# Substitutions in an antibody Fv directed at YazB

YazB is a helix-turn-helix transcriptional regulator from Bacillales; the sequence used here may represent a single domain.

Target: MEKFDLAPRIRAFRKLKGYTQTELAEKMGVSVSIIGAIERGTRHADAKTLNRIAEVLGLDPDEIGTPGSARKEWNS

Starting Fv: VH: QVQLQQSGAELVKPGASVKLSCKASGYTFTSRAMNWVRQRPEQGLEWIGWIYPGSGSTQYNEKFKGKATLTTDTSSSTAYMQLSRLTSEDSAVYFCARQSFPGGLAYWGQGTLVTVSA VL: DIVMTQSPATLSVTPGDRVSLSCRASQSIRNALHWYQQKSHESPRLLIKYAKMLASGIPSRFSGSGSGSDFTLSINSVEPEDVGVYYCQNDFDKLRTFGAGTKLELK

A model of the two together, with the target as the first chain:
Amino acid sequence: MEKFDLAPRIRAFRKLKGYTQTELAEKMGVSVSIIGAIERGTRHADAKTLNRIAEVLGLDPDEIGTPGSARKEWNS
Amino acid sequence: QVQLQQSGAELVKPGASVKLSCKASGYTFTSRAMNWVRQRPEQGLEWIGWIYPGSGSTQYNEKFKGKATLTTDTSSSTAYMQLSRLTSEDSAVYFCARQSFPGGLAYWGQGTLVTVSA
Amino acid sequence: DIVMTQSPATLSVTPGDRVSLSCRASQSIRNALHWYQQKSHESPRLLIKYAKMLASGIPSRFSGSGSGSDFTLSINSVEPEDVGVYYCQNDFDKLRTFGAGTKLELK
């Protein structure tokens, strides 16, 4: 069973790194609506897209894919 | 409660290698990066690198490539750093520190003193 | 590489003083800055995450501000136990570089 939800983790990292959805979309070369849908969980982000998000945000892909709830982990 | 227990002080000769350990408890060892940080006498903190224990993925400070090698043993929840070809410049306290989600080093080991003496 | 510059190098204070410690990045790191405290003979302690977020168990007299390339750690009423060295750390890219530190000492 997968114990984590990538959508809220992506949103959390984007906000904490100080990017707007528009800025992330621009750096990725995609529309802002795509970033919004990914963060809401209404659009699937494949491995290539997740790798690109991690690259733009200065993360290793394992950091995004690490198990656990984003809310619980912010205080540990 | 998260705990990082580091191996004891090392007194070694120039040219030798040493392998430092950091035993983790109180969390899922594979879920967070383990970082290593050097502090030489009267100097600041220097980030050495990190390792994700599950995948083995690493990132190194360029200054420490060839000097430090990061590994883990997931069956014992232990992270290792091997320091090779030691010189007096490598005499320092070496910390392990667990990366917190979504960032920052919230948990630190007690440090291991390495003294390189002829 | 992103260079983190801390000032002043040393700050001498009296208990009760309000103090501010500066950290500047060589390029914008947006909000991706952490602050640590290291007391003599101890391991570093995370104080502030992402410029402004107080870490667990940290007294409320500590606060962080700033974004982009200019950041400040503030202590609104210094206590004797606050003596130590304070480090900022970049977390914008995969290289987790530290500043050189600001030593806080009693007059």

The site studied combined a helical stretch and adjoining loop (F13, L16, K17, G18, Y19), an acidic patch (E55, D60, D62, E63) and the tail from K72 to S76. Target residues carry no prefix, while H: and L: mark the binder's heavy and light chains, each numbered sequentially rather than by an antibody scheme.

All structures and outcomes below were computed, and none was tested experimentally. Each round was compared with the baseline, the best design up to that point. The first baseline was the starting Fv, which could not be placed reliably on the target.

## Round 1: H:R32->Y and H:Q99->E

The bottom line on H:R32->Y with H:Q99->E was poorer predicted binding. The pair removed a positive charge from CDR-H1 and added a negative one to CDR-H3. Neither design had a dependable pose, so contacts could not explain the loss, and both substitutions were dropped.

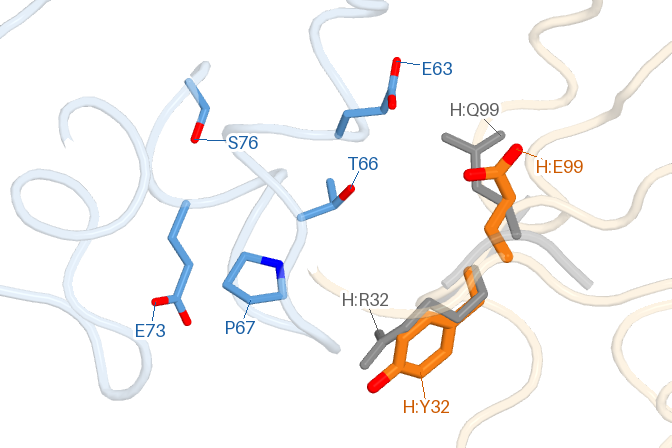
H:R32->Y and H:Q99->E, with old side chains in gray, new ones in orange, and target residues E63, T66, P67, E73 and S76 in blue. Each close-up shows one of several predicted models, with close polar atoms joined by dashes; the description keeps to bonds found in a majority of the models.

## Round 2: H:R32->Y

The outcome of H:R32->Y alone was a predicted loss of engagement. The binding geometry remained unresolved, but trading this flexible cation for a neutral aromatic ring was unfavorable even without a second substitution. Arginine stayed.

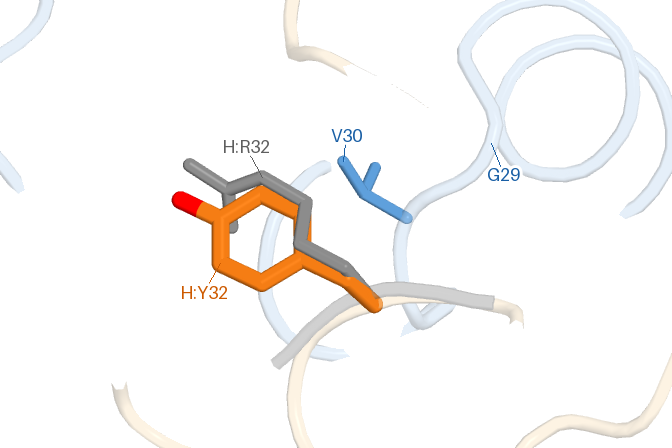
H:R32->Y with target G29 and V30, the old binder superimposed on the new pose.

## Round 3: H:Y52->P and H:S57->P

The reading on H:Y52->P with H:S57->P was a probable loss in modelled affinity. Again there was no trustworthy pose to inspect. Proline restricts the backbone and lacks an amide hydrogen, so introducing two may have distorted CDR-H2. Neither was kept.

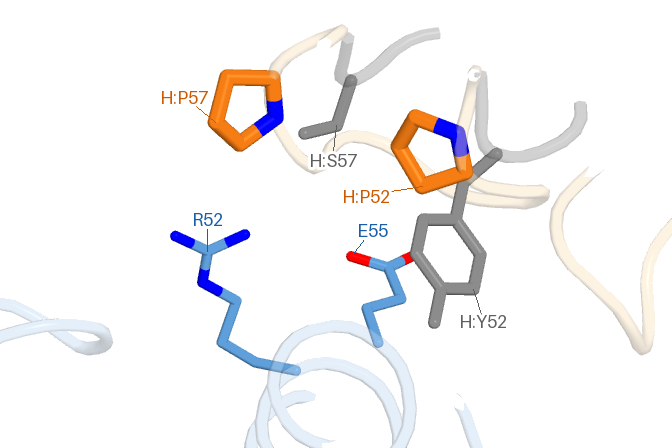
H:Y52->P and H:S57->P with target R52 and E55, the old binder superimposed on the new pose.

## Round 4: L:F92->L

As far as predicted binding went, L:F92->L was beneficial, and it entered the baseline. The Fv now took up a defined position, with the backbone of L:L92 in CDR-L3 hydrogen-bonded to K17. Because that bond did not involve the leucine side chain, the benefit was plausibly steric: a smaller hydrophobic group may have let the loop settle against the target.

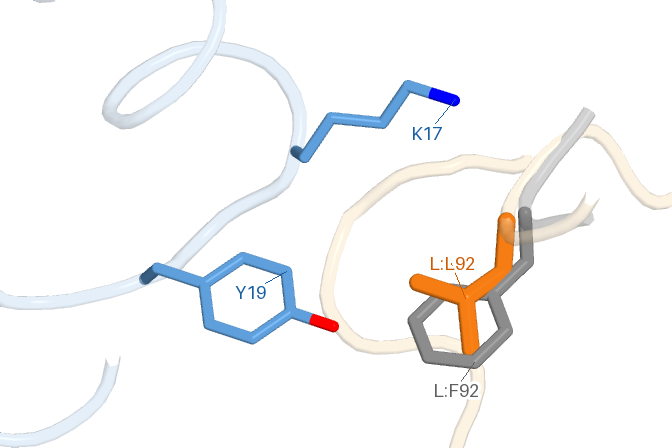
L:F92->L with target K17 and Y19.

## Round 5: L:S56->N

The bottom line on L:S56->N was essentially unaffected binding in the model. The CDR-L2 serine had no consistent partner, and asparagine only grazed N75. Exchanging small polar residues at the rim apparently offered little, and the baseline stood.

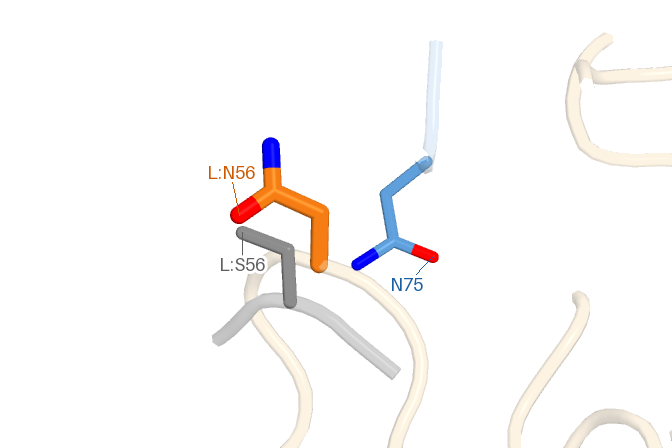
L:S56->N with target N75.

## Round 6: H:R32->Y and L:R96->F

The outcome of H:R32->Y with L:R96->F was a large loss in predicted engagement. In the baseline, H:R32 formed a salt bridge with E73, and L:R96 in CDR-L3 formed one with E63. Neutral rings could replace neither, and the variant, left without a reliable pose, was discarded. The tyrosine had already been unfavorable alone, so the share due to L:R96->F was unknown.

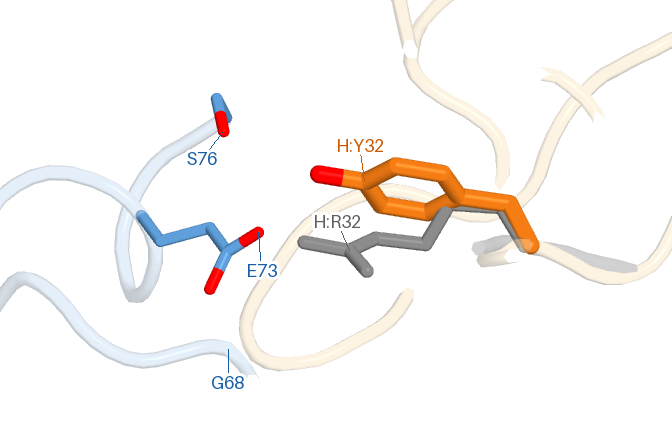
H:R32->Y with target G68, E73 and S76, the variant superimposed on the earlier design's pose.

## Round 7: L:N31->A and L:Y50->E

As far as computed binding went, L:N31->A with L:Y50->E was detrimental. L:N31 in CDR-L1 had shared a main-chain hydrogen bond with K17 and rested against G18, while L:Y50 in CDR-L2 lay against L16 and K17. The variant could not be placed with confidence and was set aside. Glutamate was probably a poor substitute for a ring beside leucine, although the two effects were not separated.

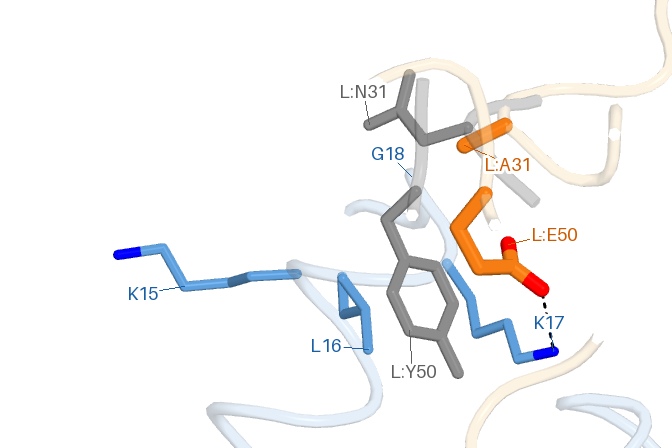
L:N31->A and L:Y50->E with target K15, L16, K17 and G18.

## Round 8: H:Y52->S and L:R30->M

The bottom line on H:Y52->S with L:R30->M was much poorer predicted binding. H:Y52 had covered D60, D62 and E63. L:R30 in CDR-L1 had lain along G18 and Y19, hydrogen-bonded to the G18 backbone and paired with E23, despite the nearby positive charge of K27. Serine lacked the ring's surface and methionine the charged head, so either could have explained why a defined pose disappeared. Both were rejected.

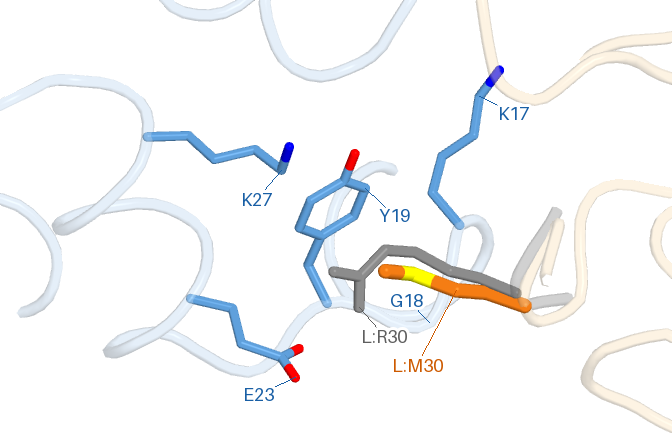
L:R30->M with target K17, G18, Y19, E23 and K27.

## Round 9: H:Q99->F and L:N31->I

The outcome of H:Q99->F with L:N31->I was a loss in modelled engagement, and the baseline was retained. Phenylalanine could not reproduce the hydrogen bond from H:Q99 to E63. Isoleucine could in principle have kept the backbone bond to K17, but the pose was too uncertain to show this or to assign the loss.

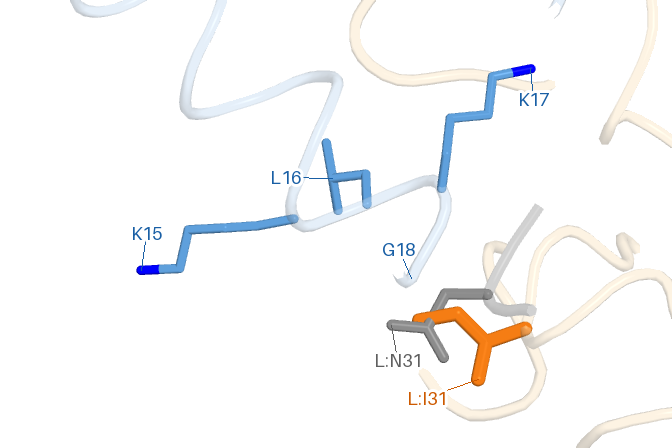
L:N31->I with target K15, L16, K17 and G18.

## Round 10: H:R32->K

The reading on H:R32->K was probably no real difference in predicted affinity. Lysine preserved the salt bridge with E73, although a main-chain hydrogen bond between H:F101 and S76 disappeared. Set beside the tyrosine result, this suggested that positive charge mattered more here than the group carrying it. The baseline kept arginine.

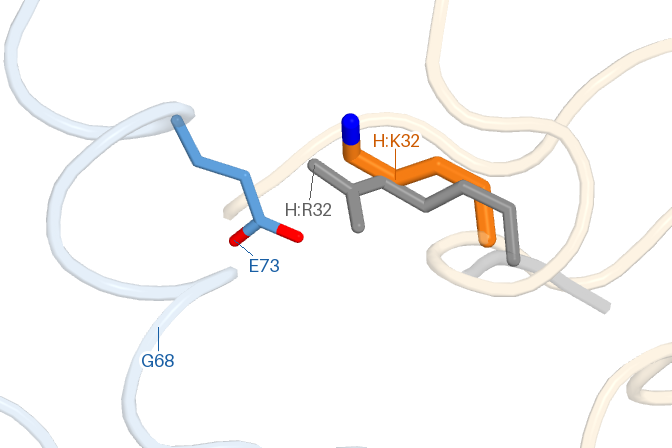
H:R32->K with target G68 and E73.

## Round 11: L:D93->G and L:K94->R

As far as predicted binding went, L:D93->G with L:K94->R was strongly detrimental. In CDR-L3, L:D93 had only brushed G58, while L:K94 lay against G58 and L59. The variant had no well-defined placement and was dropped. Glycine may have loosened the loop, or the broader arginine may have fitted poorly; the contacts did not settle which.

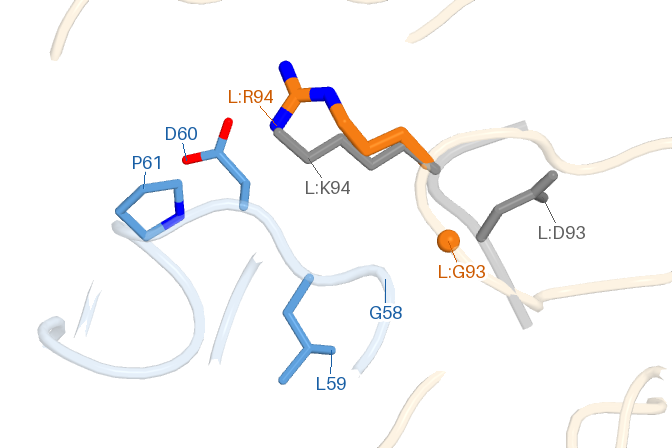
L:D93->G and L:K94->R with target G58, L59, D60 and P61, the variant superimposed on the earlier design's pose.

## Round 12: L:N31->L and L:D91->R

The bottom line on L:N31->L with L:D91->R was greatly improved predicted binding, and both joined the baseline. L:L31 retained asparagine's backbone bond to K17 and its contact with G18. In CDR-L3, L:R91 kept aspartate's backbone bond to K17, and added a hydrogen bond to the G58 backbone and salt bridges with D60 and E63.

The surroundings adjusted too. The H:A33 backbone bonded to D62, H:W50 met P61 and L:R96 paired with D60, while contacts of H:Y52 with E63, H:S57 with D60 and H:F101 with E73 were lost. Reversing a charge opposite the acidic patch was the likeliest source of the gain, apparently outweighing repulsion from K17, but neither substitution was tested alone.

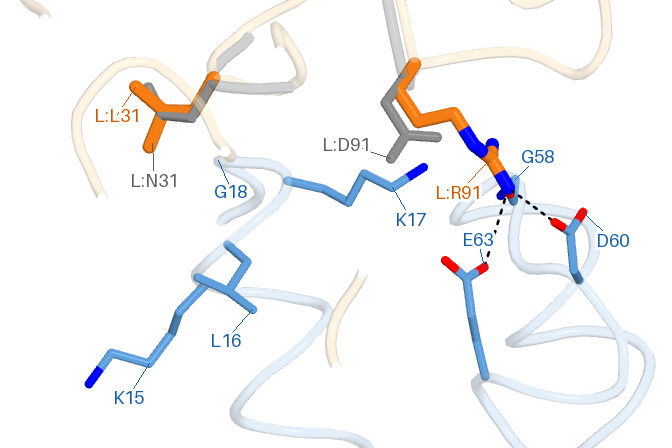
L:N31->L and L:D91->R with target K17, G18, G58, D60 and E63.

## Round 13: H:G54->F and L:S56->R

The outcome of H:G54->F with L:S56->R was an improvement in computed engagement, and both were carried forward. Position H:54 in CDR-H2 made no persistent target contact with either side chain. L:R56 rested against N75, as serine by then also did. The contacts therefore neither explained the gain nor showed which substitution supplied it.

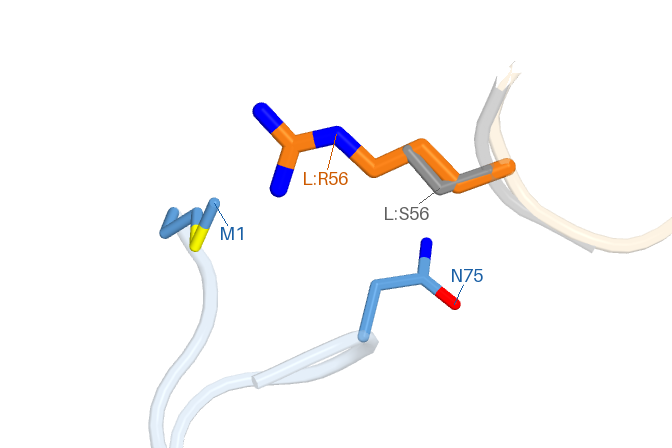
L:S56->R with target M1 and N75.

## Round 14: H:S31->V and H:P102->S

The reading on H:S31->V with H:P102->S was a probable loss in predicted affinity. H:P102 in CDR-H3 had nestled against F13, L16 and W74, whereas serine only skimmed F13 and L16. In CDR-H1, valine exchanged faint contacts with D62 and K72 for packing against T66, and neighboring H:R32 shifted from S76 to D62. Poorer coverage of the hydrophobic patch was a plausible cause, though not an isolated one. Neither substitution was kept.

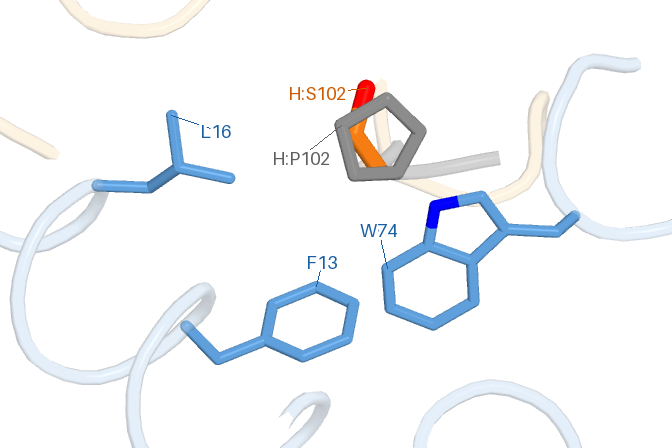
H:P102->S with target F13, L16 and W74.

## Round 15: L:D93->T

As far as modelled binding went, L:D93->T was neutral. Threonine, like aspartate, made only glancing contact with G58, and a new bond from the H:S31 backbone to K72 brought no evident benefit. The negative charge at L:93 thus appeared dispensable, but the baseline stayed unchanged.

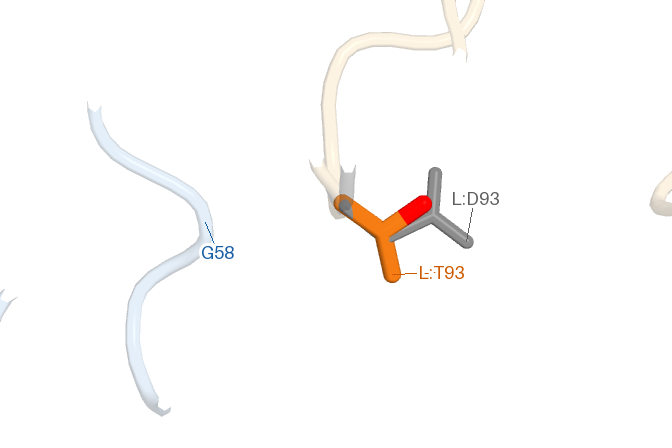
L:D93->T with target G58.

## Round 16: H:F101->W and L:K94->S

The bottom line on H:F101->W with L:K94->S was poorer predicted binding. H:F101 in CDR-H3 had sat among F4, R9, F13, K72 and W74, with a main-chain bond to N75. Tryptophan lay against only W74 and N75, and its backbone bonded to S76 instead. H:P102 also lost W74, and H:R32 turned toward D62.

Serine at L:94 gave up the salt bridge that lysine by then made with E55 and found no lasting partner. An oversized ring and a missing charge could each have contributed, and both substitutions were discarded.

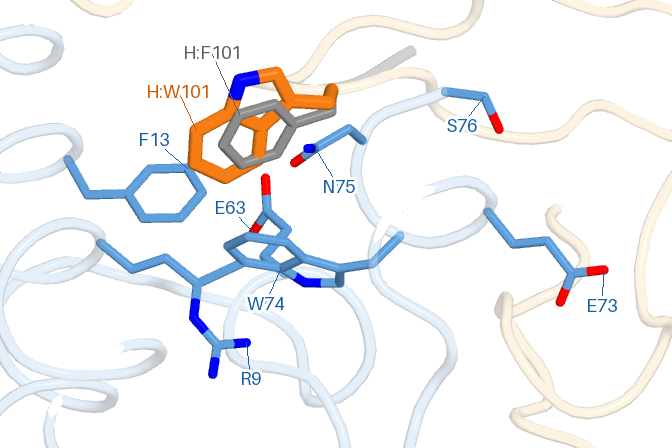
H:F101->W with target R9, F13, W74, N75 and S76.

## Round 17: H:R98->D

The outcome of H:R98->D was a large loss in predicted engagement. Arginine at the base of CDR-H3 had hydrogen-bonded to the S76 backbone, whereas aspartate made no stable target contact. H:R32 also lost its bonds to S76, and new packing between H:Q99 and E63 did not compensate. Replacing a cationic donor with a carboxylate probably disrupted the hold on the target's tail. Arginine was retained.

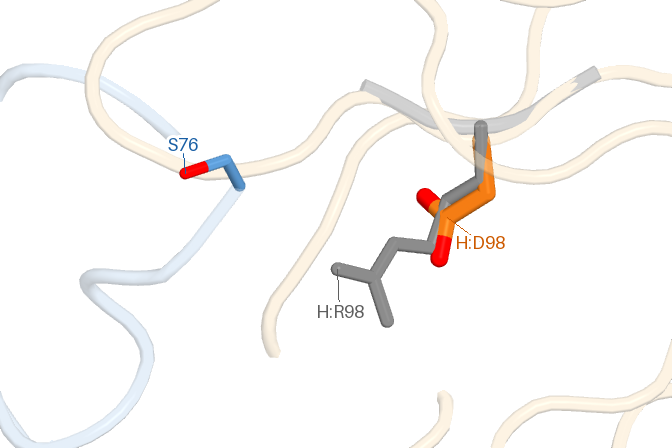
H:R98->D with target S76.

## Round 18: H:S100->D and H:Y107->V

The reading on H:S100->D with H:Y107->V was a probable loss in computed affinity. In CDR-H3, H:S100 had lightly touched N75 and S76, and H:Y107 had hydrogen-bonded to the N75 backbone. Neither replacement held a contact. H:R32 and H:R98 also released the S76 backbone, although H:Q99 gained contacts with D62 and E63. The missing tyrosine hydroxyl or the added negative charge may have unsettled the tail, and the pair was dropped.

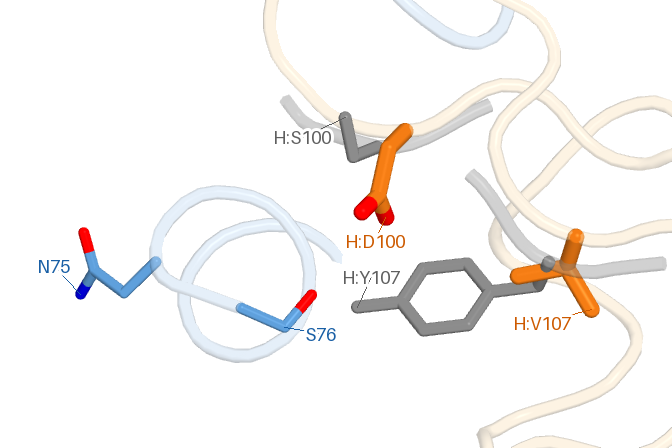
H:S100->D and H:Y107->V with target N75 and S76.

## The resulting design

The best design was the baseline established in round 13, which carried H:G54->F, L:N31->L, L:S56->R, L:D91->R and L:F92->L. It was predicted to bind far better than the starting Fv, through a confidently modelled interface.

Final Fv: VH: QVQLQQSGAELVKPGASVKLSCKASGYTFTSRAMNWVRQRPEQGLEWIGWIYPFSGSTQYNEKFKGKATLTTDTSSSTAYMQLSRLTSEDSAVYFCARQSFPGGLAYWGQGTLVTVSA VL: DIVMTQSPATLSVTPGDRVSLSCRASQSIRLALHWYQQKSHESPRLLIKYAKMLARGIPSRFSGSGSGSDFTLSINSVEPEDVGVYYCQNRLDKLRTFGAGTKLELK

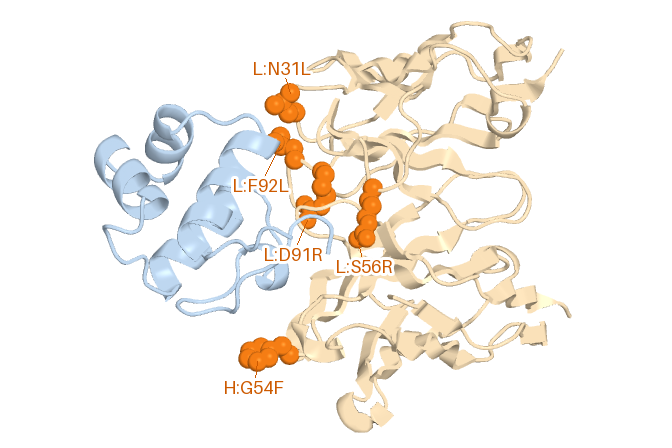
The whole final complex, with the target in pale blue, the binder in pale orange and side chains that differ from the start as orange spheres.

## What the predictions favored against YazB

Opposite the acidic patch, the predictions favored cations and hydrogen-bond donors: L:R91 and H:Q99 for D60 and E63, L:R96 for D60, and L:K94 for E55, flanked by the aromatic H:W50 and H:Y52. The hydrophobic surface of F13, L16 and W74 was best served by the compact nonpolar rings of H:F101 and H:P102. The tail was held by donors, with H:R32 and H:R98 at S76 and H:Y107 at N75.

Around K17, the favored arrangement combined backbone hydrogen bonds from L:31, L:91 and L:92 with an aromatic ring at L:50 and an arginine at L:30 reaching E23. Leucine was preferred to phenylalanine at L:92, while the peripheral L:56 and L:93 tolerated some polar replacements.

The clearest things to avoid were aspartate at H:98 and tyrosine at H:32, each unfavorable alone. Paired substitutions also argued, less specifically, against prolines in CDR-H2, glycine at L:93 together with arginine at L:94, a larger ring at H:101, serine at H:102, and removing the cations and tyrosines that met the target.